Biochemist: The starting design is a 68-residue minibinder against an archaeal transcriptional repressor.

Target sequence: MIINKKRWTAQKVVVMDFLKSVKTHPTAEMVFNEVKAKLPNITLATVYRNLNSLAEDGAILRLEINKEYHYDADTSYHQHCVCKKCGKISDVFQKEITKYALKKLEAEFYPESVNIVYFGTCKECYRRTKNDKQKSTKL

Starting binder: MSRLKRAVQAFFRRLGLTELVADDDDVTAEDLLDAYARKRIGPMSPEELERFKRRMLRRVEAAARRAQ

Structure prediction before any mutation:
């Protein structure tokens, strides 16, 4: 269900449609490069403004990963894994982990949100590393 | 379009930052400076962002005076 409480410009629609079409968690510059084909006069400043507006309105997530903002059209409770070898960002849908983190925080703090990001090695890179070690030791 | 927005855009054009120059009436001078901060530095605290924008405004104003 799409609930539009504010009138979206054609620019916001194009940006949102792109974000919904991918699972790559693009940066603002990646969004700009992709939407420029449909909106040849759009500037990077306009893309930042639209992304910031969508995030402020809760329509998308803005994630700080590796000193860069990444954007995600899926606002449901979920987590992200970042591979330190290839840089791939993947979704993990374990809603109960997010709920637990918000509910059970024992601090002088009233959380409104939490962003859970795991850093490590994806399965593909892990296998590649093992295969390289096997090649190296066969001699 | 405000005088400040025009000055920021002129400054960006001189630096070759044509990607940041906006024709959209909804984009303010502050939005332009925010975009520049994001491009040059990335995520920063609200205090760092305001400090960066203040420094950039001084550079924009100085460049505008030299162009007189």
């Amino acid at each position: 269900m799409i609930i539009n409480k504010k009138r979206w410009t054609a620019q916001k629609v194009v940006v949102m449609d792109f974000l919904k079409s991918v699972k790559t968690h693009p940066t603002a510059e990646m969004v700009f490069n992709e939407v420029k084909a449909k909106l040849p006069n759009i500037t990077l400043a306009t893309v930042y403004r639209n992304l910031n507006s969508l995030a402020e309105d809760g329509a998308i997530l803005r994630l700080e990963i590796n000193k860069e903002y990444h954007y995600d059209a899926d606002t449901s409770y979920h987590q992200h894994c970042v591979c330190k070898k290839c840089g791939k960002i993947s979704d993990v849908f374990q809603k109960e982990i997010t709920k637990y983190a918000l509910k059970k925080l024992e601090a002088e703090f009233y959380p409104e949100s939490v962003n859970i990001v795991y850093f490590g090695t994806c399965k593909e890179c892990y296998r590649r590393t093992k295969n390289d070690k096997q090649k190296s030791t066969k001699l | 379009m405000s005088r400040l927005k025009r000055a920021v855009q002129a400054f960006f054009r001189r630096l070759g930052l044509t990607e940041l120059v906006a024709d959209d009436d909804d984009v303010t001078a502050e939005d332009l400076l925010d975009a520049y901060a994001r491009k040059r530095i990335g995520p920063m605290s609200p205090e760092e962002l305001e400090r960066f924008k203040r420094r950039m405004l001084r550079r924009v104003e100085a460049a505008a005076r030299r162009a007189q």

How does it sit?

Structural biologist: Nothing here has been made or tested; both the structures and the binding effects are predictions. The binder's second helix and flanking loops lie against a mostly helical site. Binder E19 touches target F32 and pairs backbones with L44, where binder L20 also packs. Binder D26, V27 and D31 gather around target R49. From the helix, binder A35 rests on target A45 and Y48, R38 lies against Y48 and Y69, and K39 forms a salt bridge with E29. Binder P43 nestles among target E64, K67, E68 and Y69.

Biochemist: Is predicted binding impaired by the binder mutations D24E and K39D?

Structural biologist: Yes, severely, and the mutant has no reliable pose. Binder D24 only grazes the target, whereas K39 pairs with target E29. Aspartate there would turn attraction into repulsion, a likely cause, though the mutations aren't separated.

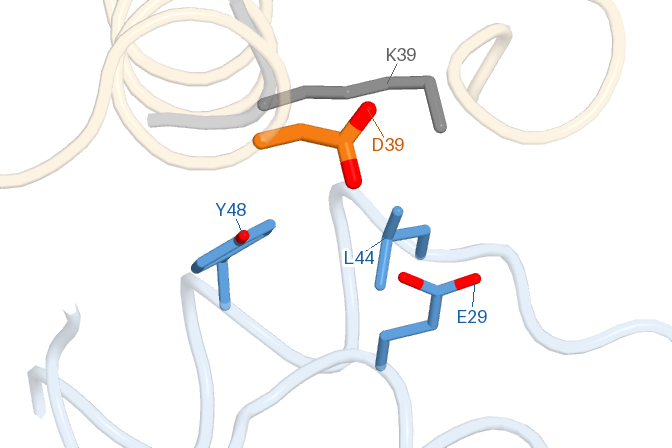
K39D near target E29, L44 and Y48, with the old side chain gray, the new one orange and target residues blue. Each close-up shows one of several predicted models, with close polar atoms joined by dashes; the text counts only contacts that most of the models share.

Biochemist: Would the L20W and P43R mutant be expected to bind less well than the start?

Structural biologist: Yes, far weaker binding is predicted, with no trustworthy placement. Tryptophan may be too bulky for the contact with target L44, or flexible arginine may lose proline's compact fit against target Y69 and its neighbours.

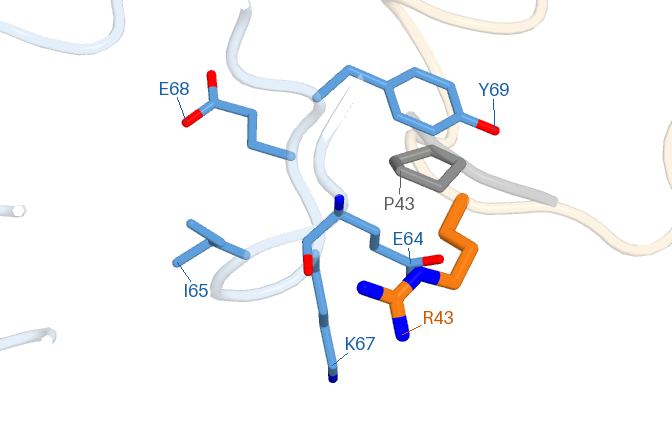
P43R laid onto the starting pose, with target E64, K67, E68 and Y69.

Biochemist: Briefly: L20E with A22P, and predicted binding?

Structural biologist: They impair it, and the pose becomes uncertain. Glutamate puts a charge where leucine packs against hydrophobic target L44. Binder A22 only brushes target T43 and T46, but proline could distort the loop.

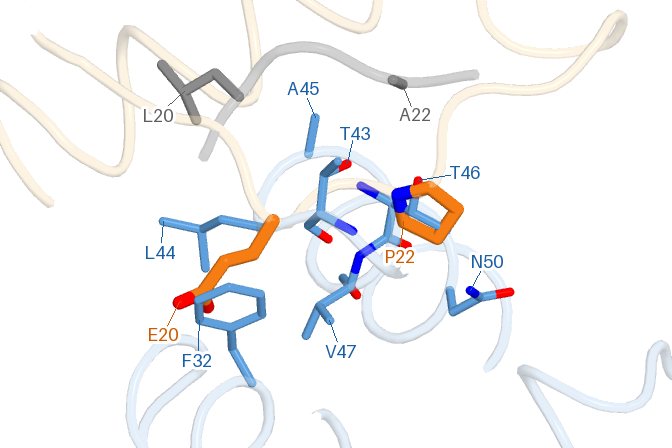
L20E and A22P laid onto the starting pose, near target T43, L44, A45 and T46.

Biochemist: Is modelled binding impaired by V27I with E50R?

Structural biologist: Not at all; it's enhanced. Packing at binder position 27 shifts from target R49 to A45, while binder D31 loses its salt bridge to R49. Isoleucine's extra carbon may improve the nonpolar fit. Position 50 makes no lasting contact either way, but it could contribute indirectly. This mutant becomes the working design, the basis for further changes.

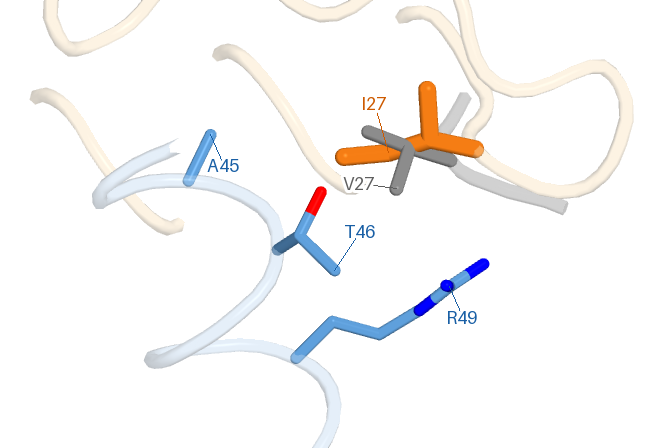
V27I beside target A45, T46 and R49.

Biochemist: Would the R38Q mutant be expected to bind less well than the working design?

Structural biologist: No; it is predicted to bind better. Binder R38 holds a positive charge near target R62. Glutamine removes that charge, keeps the packing on target Y48 and Y69, and hydrogen-bonds to N52 and Y71. Binder K39 also settles onto target Y48. A neutral amide, able to donate and accept hydrogen bonds, seems well suited here. The working design takes on Q38.

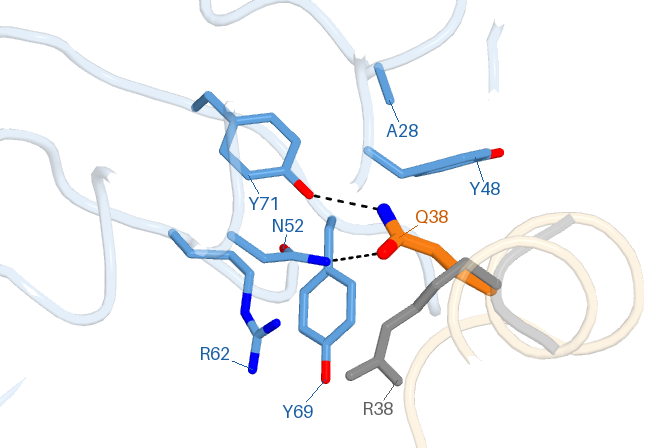
R38Q among target Y48, N52, R62, Y69 and Y71.

Biochemist: Briefly: Q9I with L20F, and predicted binding?

Structural biologist: They improve it, and both are carried forward. Phenylalanine keeps leucine's contacts in this design, target L44 and A45, while reaching Y48 and adding a backbone hydrogen bond with A45. Binder E19 gains a salt bridge to target K36, and binder D25 packs and hydrogen-bonds against T43, although binder D24 loses a salt bridge to R49. The ring plausibly seats the loop better. Position 9 has no persistent contact, but its share is unresolved.

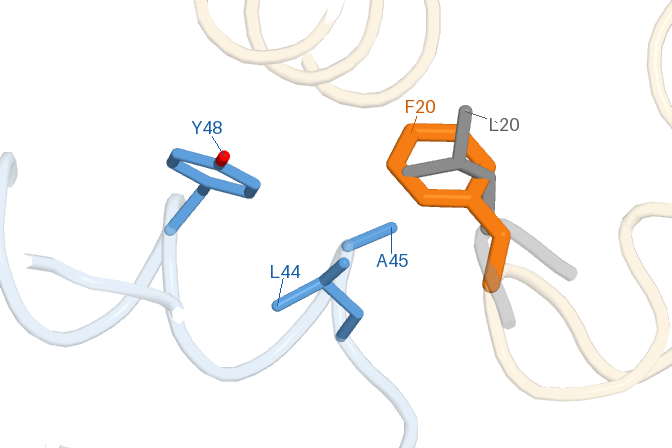
L20F against target L44, A45 and Y48.

Biochemist: Is predicted binding impaired by F20W with A35L?

Structural biologist: Yes, greatly. Binder W20 keeps target L44 and the backbone bond but stops packing on A45 and Y48, which binder L35 covers along with L44. Binder Q38 trades its hydrogen bonds to target N52 and Y71 for one to Y48. Enlarging two side chains over the same patch may crowd it.

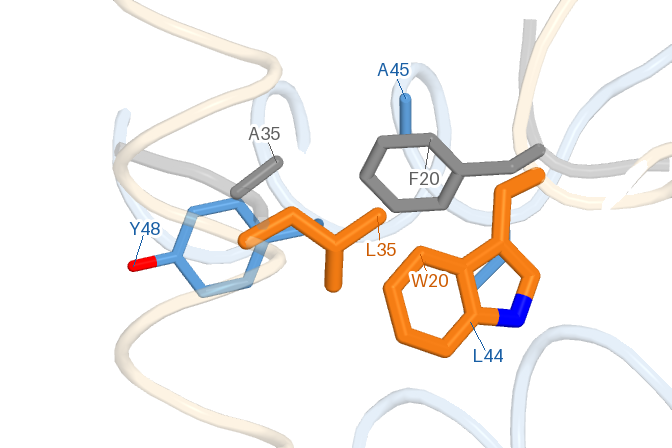
F20W and A35L by target L44, A45 and Y48.

Biochemist: Would D31N with P43D be expected to weaken binding?

Structural biologist: Yes, much weaker binding is predicted, and no dependable pose emerges. Asparagine removes a negative charge beside target R49, while aspartate adds one near target E64 and E68 and gives up proline's rigidity. Either could hurt.

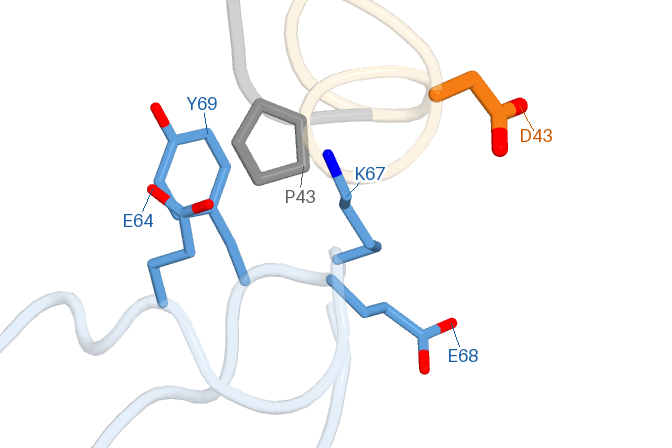
P43D laid onto the working design's pose, with target E64, K67, E68 and Y69.

Biochemist: Briefly: I41K and predicted binding?

Structural biologist: Essentially no effect. Neither side chain at this helical position stays in touch with the target, which may explain the tolerance. The working design keeps I41.

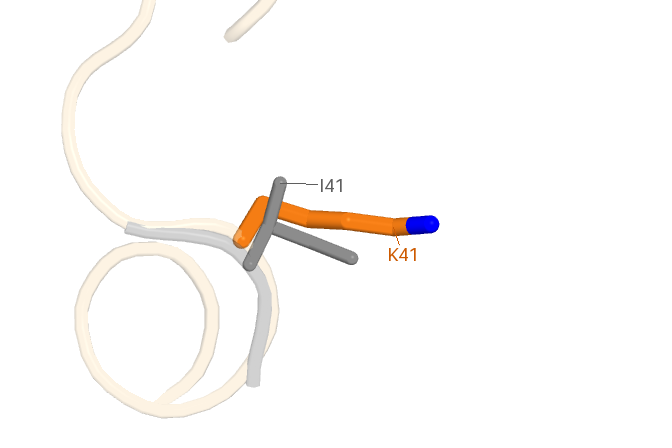
I41K, with no target residue close enough to draw.

Biochemist: Is computed binding impaired by F20L with Q38R?

Structural biologist: Yes, heavily. With these reversions, binder L20 touches only target L44. Binder R38 hydrogen-bonds to target N52 but not Y71, and brings its charge back near R62. Binder E19 also leaves target F32 and K36. A new salt bridge from binder D26 to target R49 apparently cannot compensate.

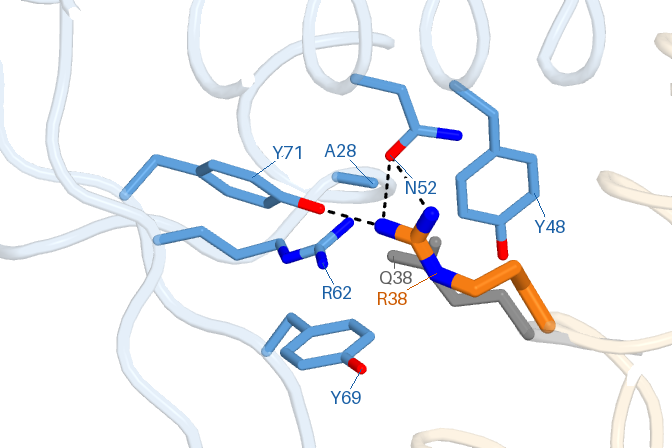
Q38R among target Y48, N52, R62, Y69 and Y71.

Biochemist: Is the I27Q and Q38L mutant predicted to bind less well?

Structural biologist: Yes, far less well, by prediction. Binder I27 packs on target A45 and R49 in the working design, whereas glutamine merely skims A45 and T46. Binder L38 still lies against target Y48 and Y69, but its side chain cannot hydrogen-bond to N52 or Y71. Binder D25 also lets go of target T43. Polar and nonpolar groups both seem misplaced.

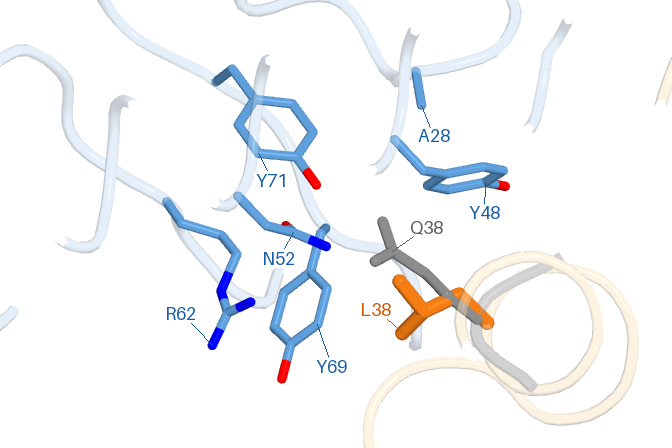
Q38L among target Y48, N52, R62, Y69 and Y71.

Biochemist: Briefly: E19D with D25N, and predicted binding?

Structural biologist: Little effect, so the working design stands. The shorter binder D19 keeps target F32 and the backbone bond with L44 but loses the K36 salt bridge. Binder N25 gives up hydrogen bonds to target T43 and T46. These polar contacts appear dispensable.

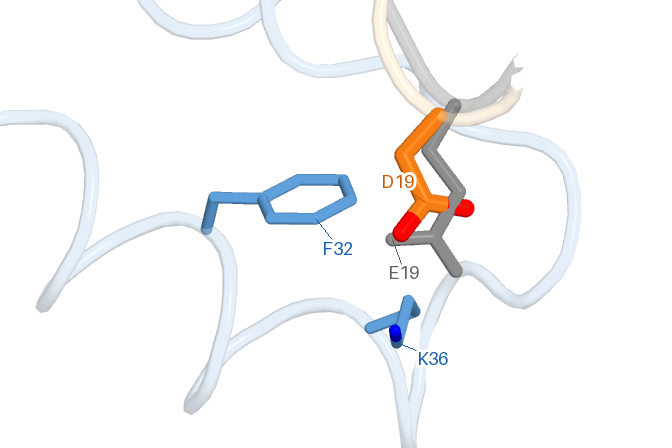
E19D near target F32 and K36.

Biochemist: Is predicted binding impaired by I41A with M44P?

Structural biologist: Yes, greatly, and the contacts don't explain it. Binder A41 just grazes target K67, and binder position 44 loses only a faint touch on target Y69. Perhaps a second proline after binder P43 reshapes the loop.

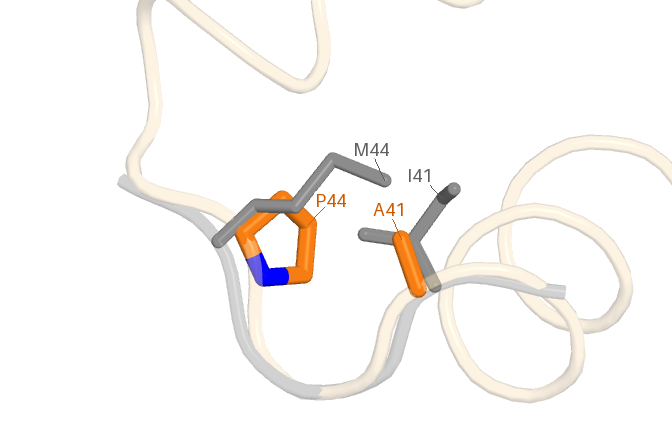
I41A and M44P, with no target residue close enough to draw.

Biochemist: Would the E19V and Q38P mutant be expected to bind less well?

Structural biologist: Yes, far poorer binding is predicted, without a credible pose. Valine cannot form a salt bridge to target K36. Proline lacks glutamine's amide for target N52 and Y71 and tends to break helices, making it the stronger suspect.

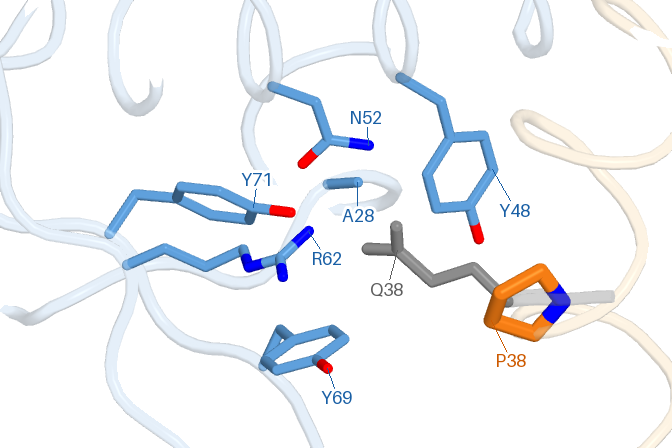
Q38P laid onto the working design's pose, among target Y48, N52, Y69 and Y71.

Biochemist: Briefly: E19V with F20L, and predicted binding?

Structural biologist: They impair it. Binder V19 keeps its backbone bond with target L44 and packs there, leaving F32 and K36. Binder L20 loses target A45 and Y48, and binder D25 loses T43 and T46. The smaller side chains probably anchor the loop less well, even with binder D26 now bridging to target R49.

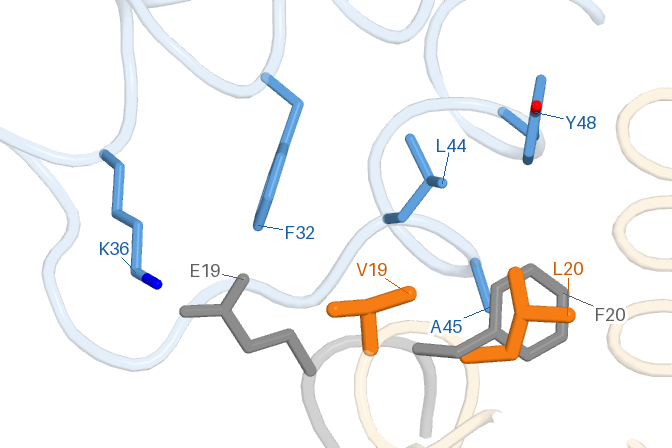
E19V and F20L near target F32, K36, L44, A45 and Y48.

Biochemist: Is modelled binding impaired by D25Q with I27Q?

Structural biologist: Yes, sharply. Binder Q25 disengages from target T43 and T46. Binder Q27 still packs on target R49 but swaps packing on A45 for a hydrogen bond to its backbone. Binder F20 loses its own backbone bond there, and binder E19 its salt bridge. Both I27Q mutants fare badly, suggesting a nonpolar preference, though neither isolates the mutation.

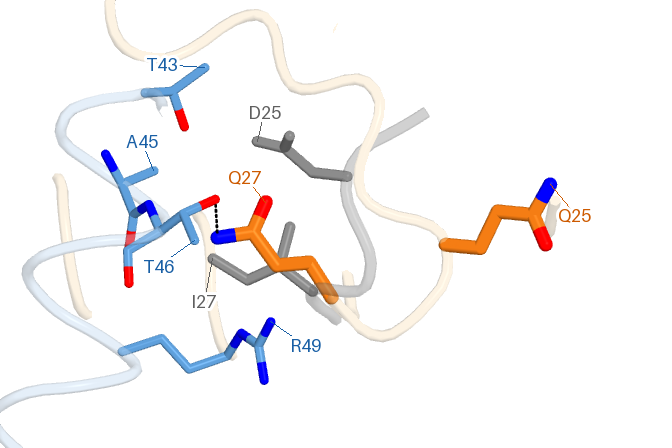
I27Q and D25Q beside target T43, A45, T46 and R49.

Biochemist: Is the G42R mutant predicted to bind less well?

Structural biologist: Yes, much weaker binding is expected, with no convincing pose. Binder G42 only brushes target K67, but it sits just past the helix, where glycine can adopt backbone angles that other residues resist. Arginine may strain that turn, and it adds bulk and positive charge near the target's lysine.

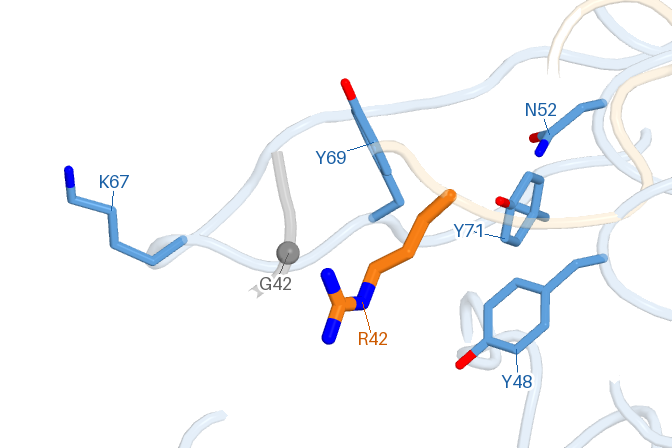
G42R laid onto the working design's pose, near target Y48, K67, Y69 and Y71.

Biochemist: Briefly: K39I with G42Y, and predicted binding?

Structural biologist: They impair it greatly. Binder I39 packs on target A28, L44 and Y48 but forfeits the E29 salt bridge. Binder Y42 gains no real hold on target K67. Binder E19 leaves target F32 and K36, and binder F20 loses its backbone bond with A45. Losing either the charge pair or the glycine could be responsible.

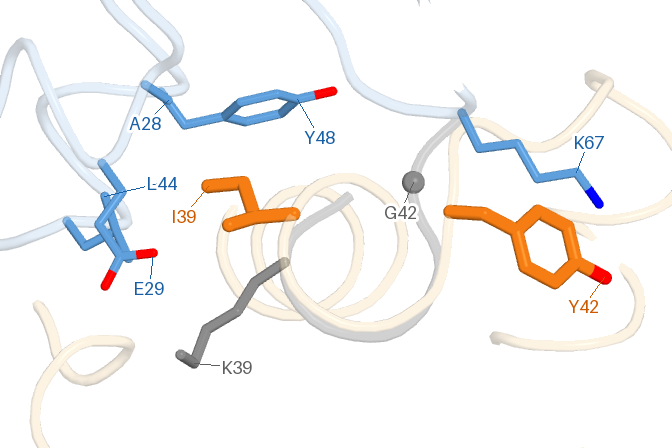
K39I and G42Y near target A28, E29, L44, Y48 and K67.

Biochemist: Is predicted binding impaired by E19W with V21T?

Structural biologist: Yes, impaired. Binder W19 packs on target L44 but loses the backbone bond, along with F32 and K36. Neighbouring binder F20 comes off target L44 and Y48 and loses its own backbone bond. Position 21 only grazes target T43 either way, so tryptophan displacing the loop seems the likelier explanation.

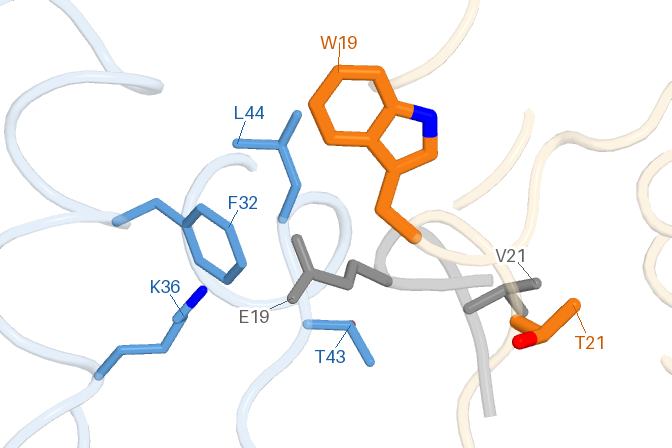
E19W and V21T near target F32, K36, T43 and L44.

Biochemist: Which design comes out best overall?

Structural biologist: The one carrying Q9I, L20F, V27I, R38Q and E50R. Its modelled interface is confident, and it is predicted to bind far better than the start.

Final binder: MSRLKRAVIAFFRRLGLTEFVADDDDITAEDLLDAYAQKRIGPMSPEELRRFKRRMLRRVEAAARRAQ

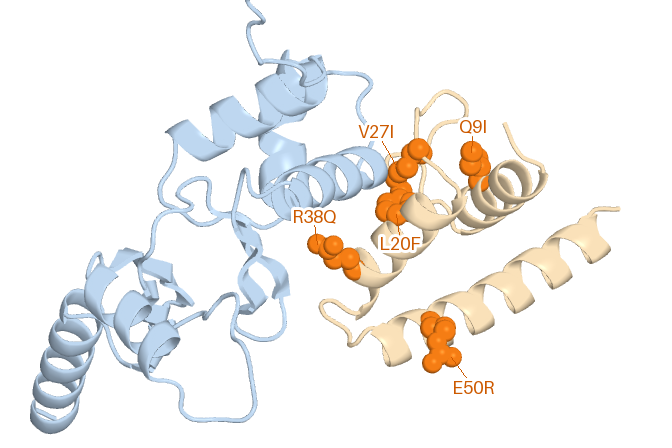
The final complex, with the target pale blue, the binder pale orange and side chains that differ from the start as orange spheres.

Biochemist: What does this target want from a binder?

Structural biologist: The predictions favor well-fitted nonpolar cover over target L44, A45 and Y48, from phenylalanine at binder position 20, isoleucine at 27 and a small alanine at 35. The clearest single gain is neutral glutamine at binder 38, packing on target Y48 and Y69 while hydrogen-bonding to N52 and Y71. They also favor keeping binder K39 opposite target E29, D31 against R49, and G42 and P43 in the turn by K67 and Y69. Glutamate or aspartate at binder 19 preserves the contact with target F32 and the backbone pairing with L44, while the hydrogen bonds from binder D25 seem optional.

They disfavor arginine at binder 38 or 42. With less certainty, since these mutations come in pairs, they also disfavor tryptophan at 19 or 20, glutamine at 27, extra bulk at 35, leucine at 38, acidic residues at 20, 39 or 43, and new prolines in the binding helix or its flanking loops.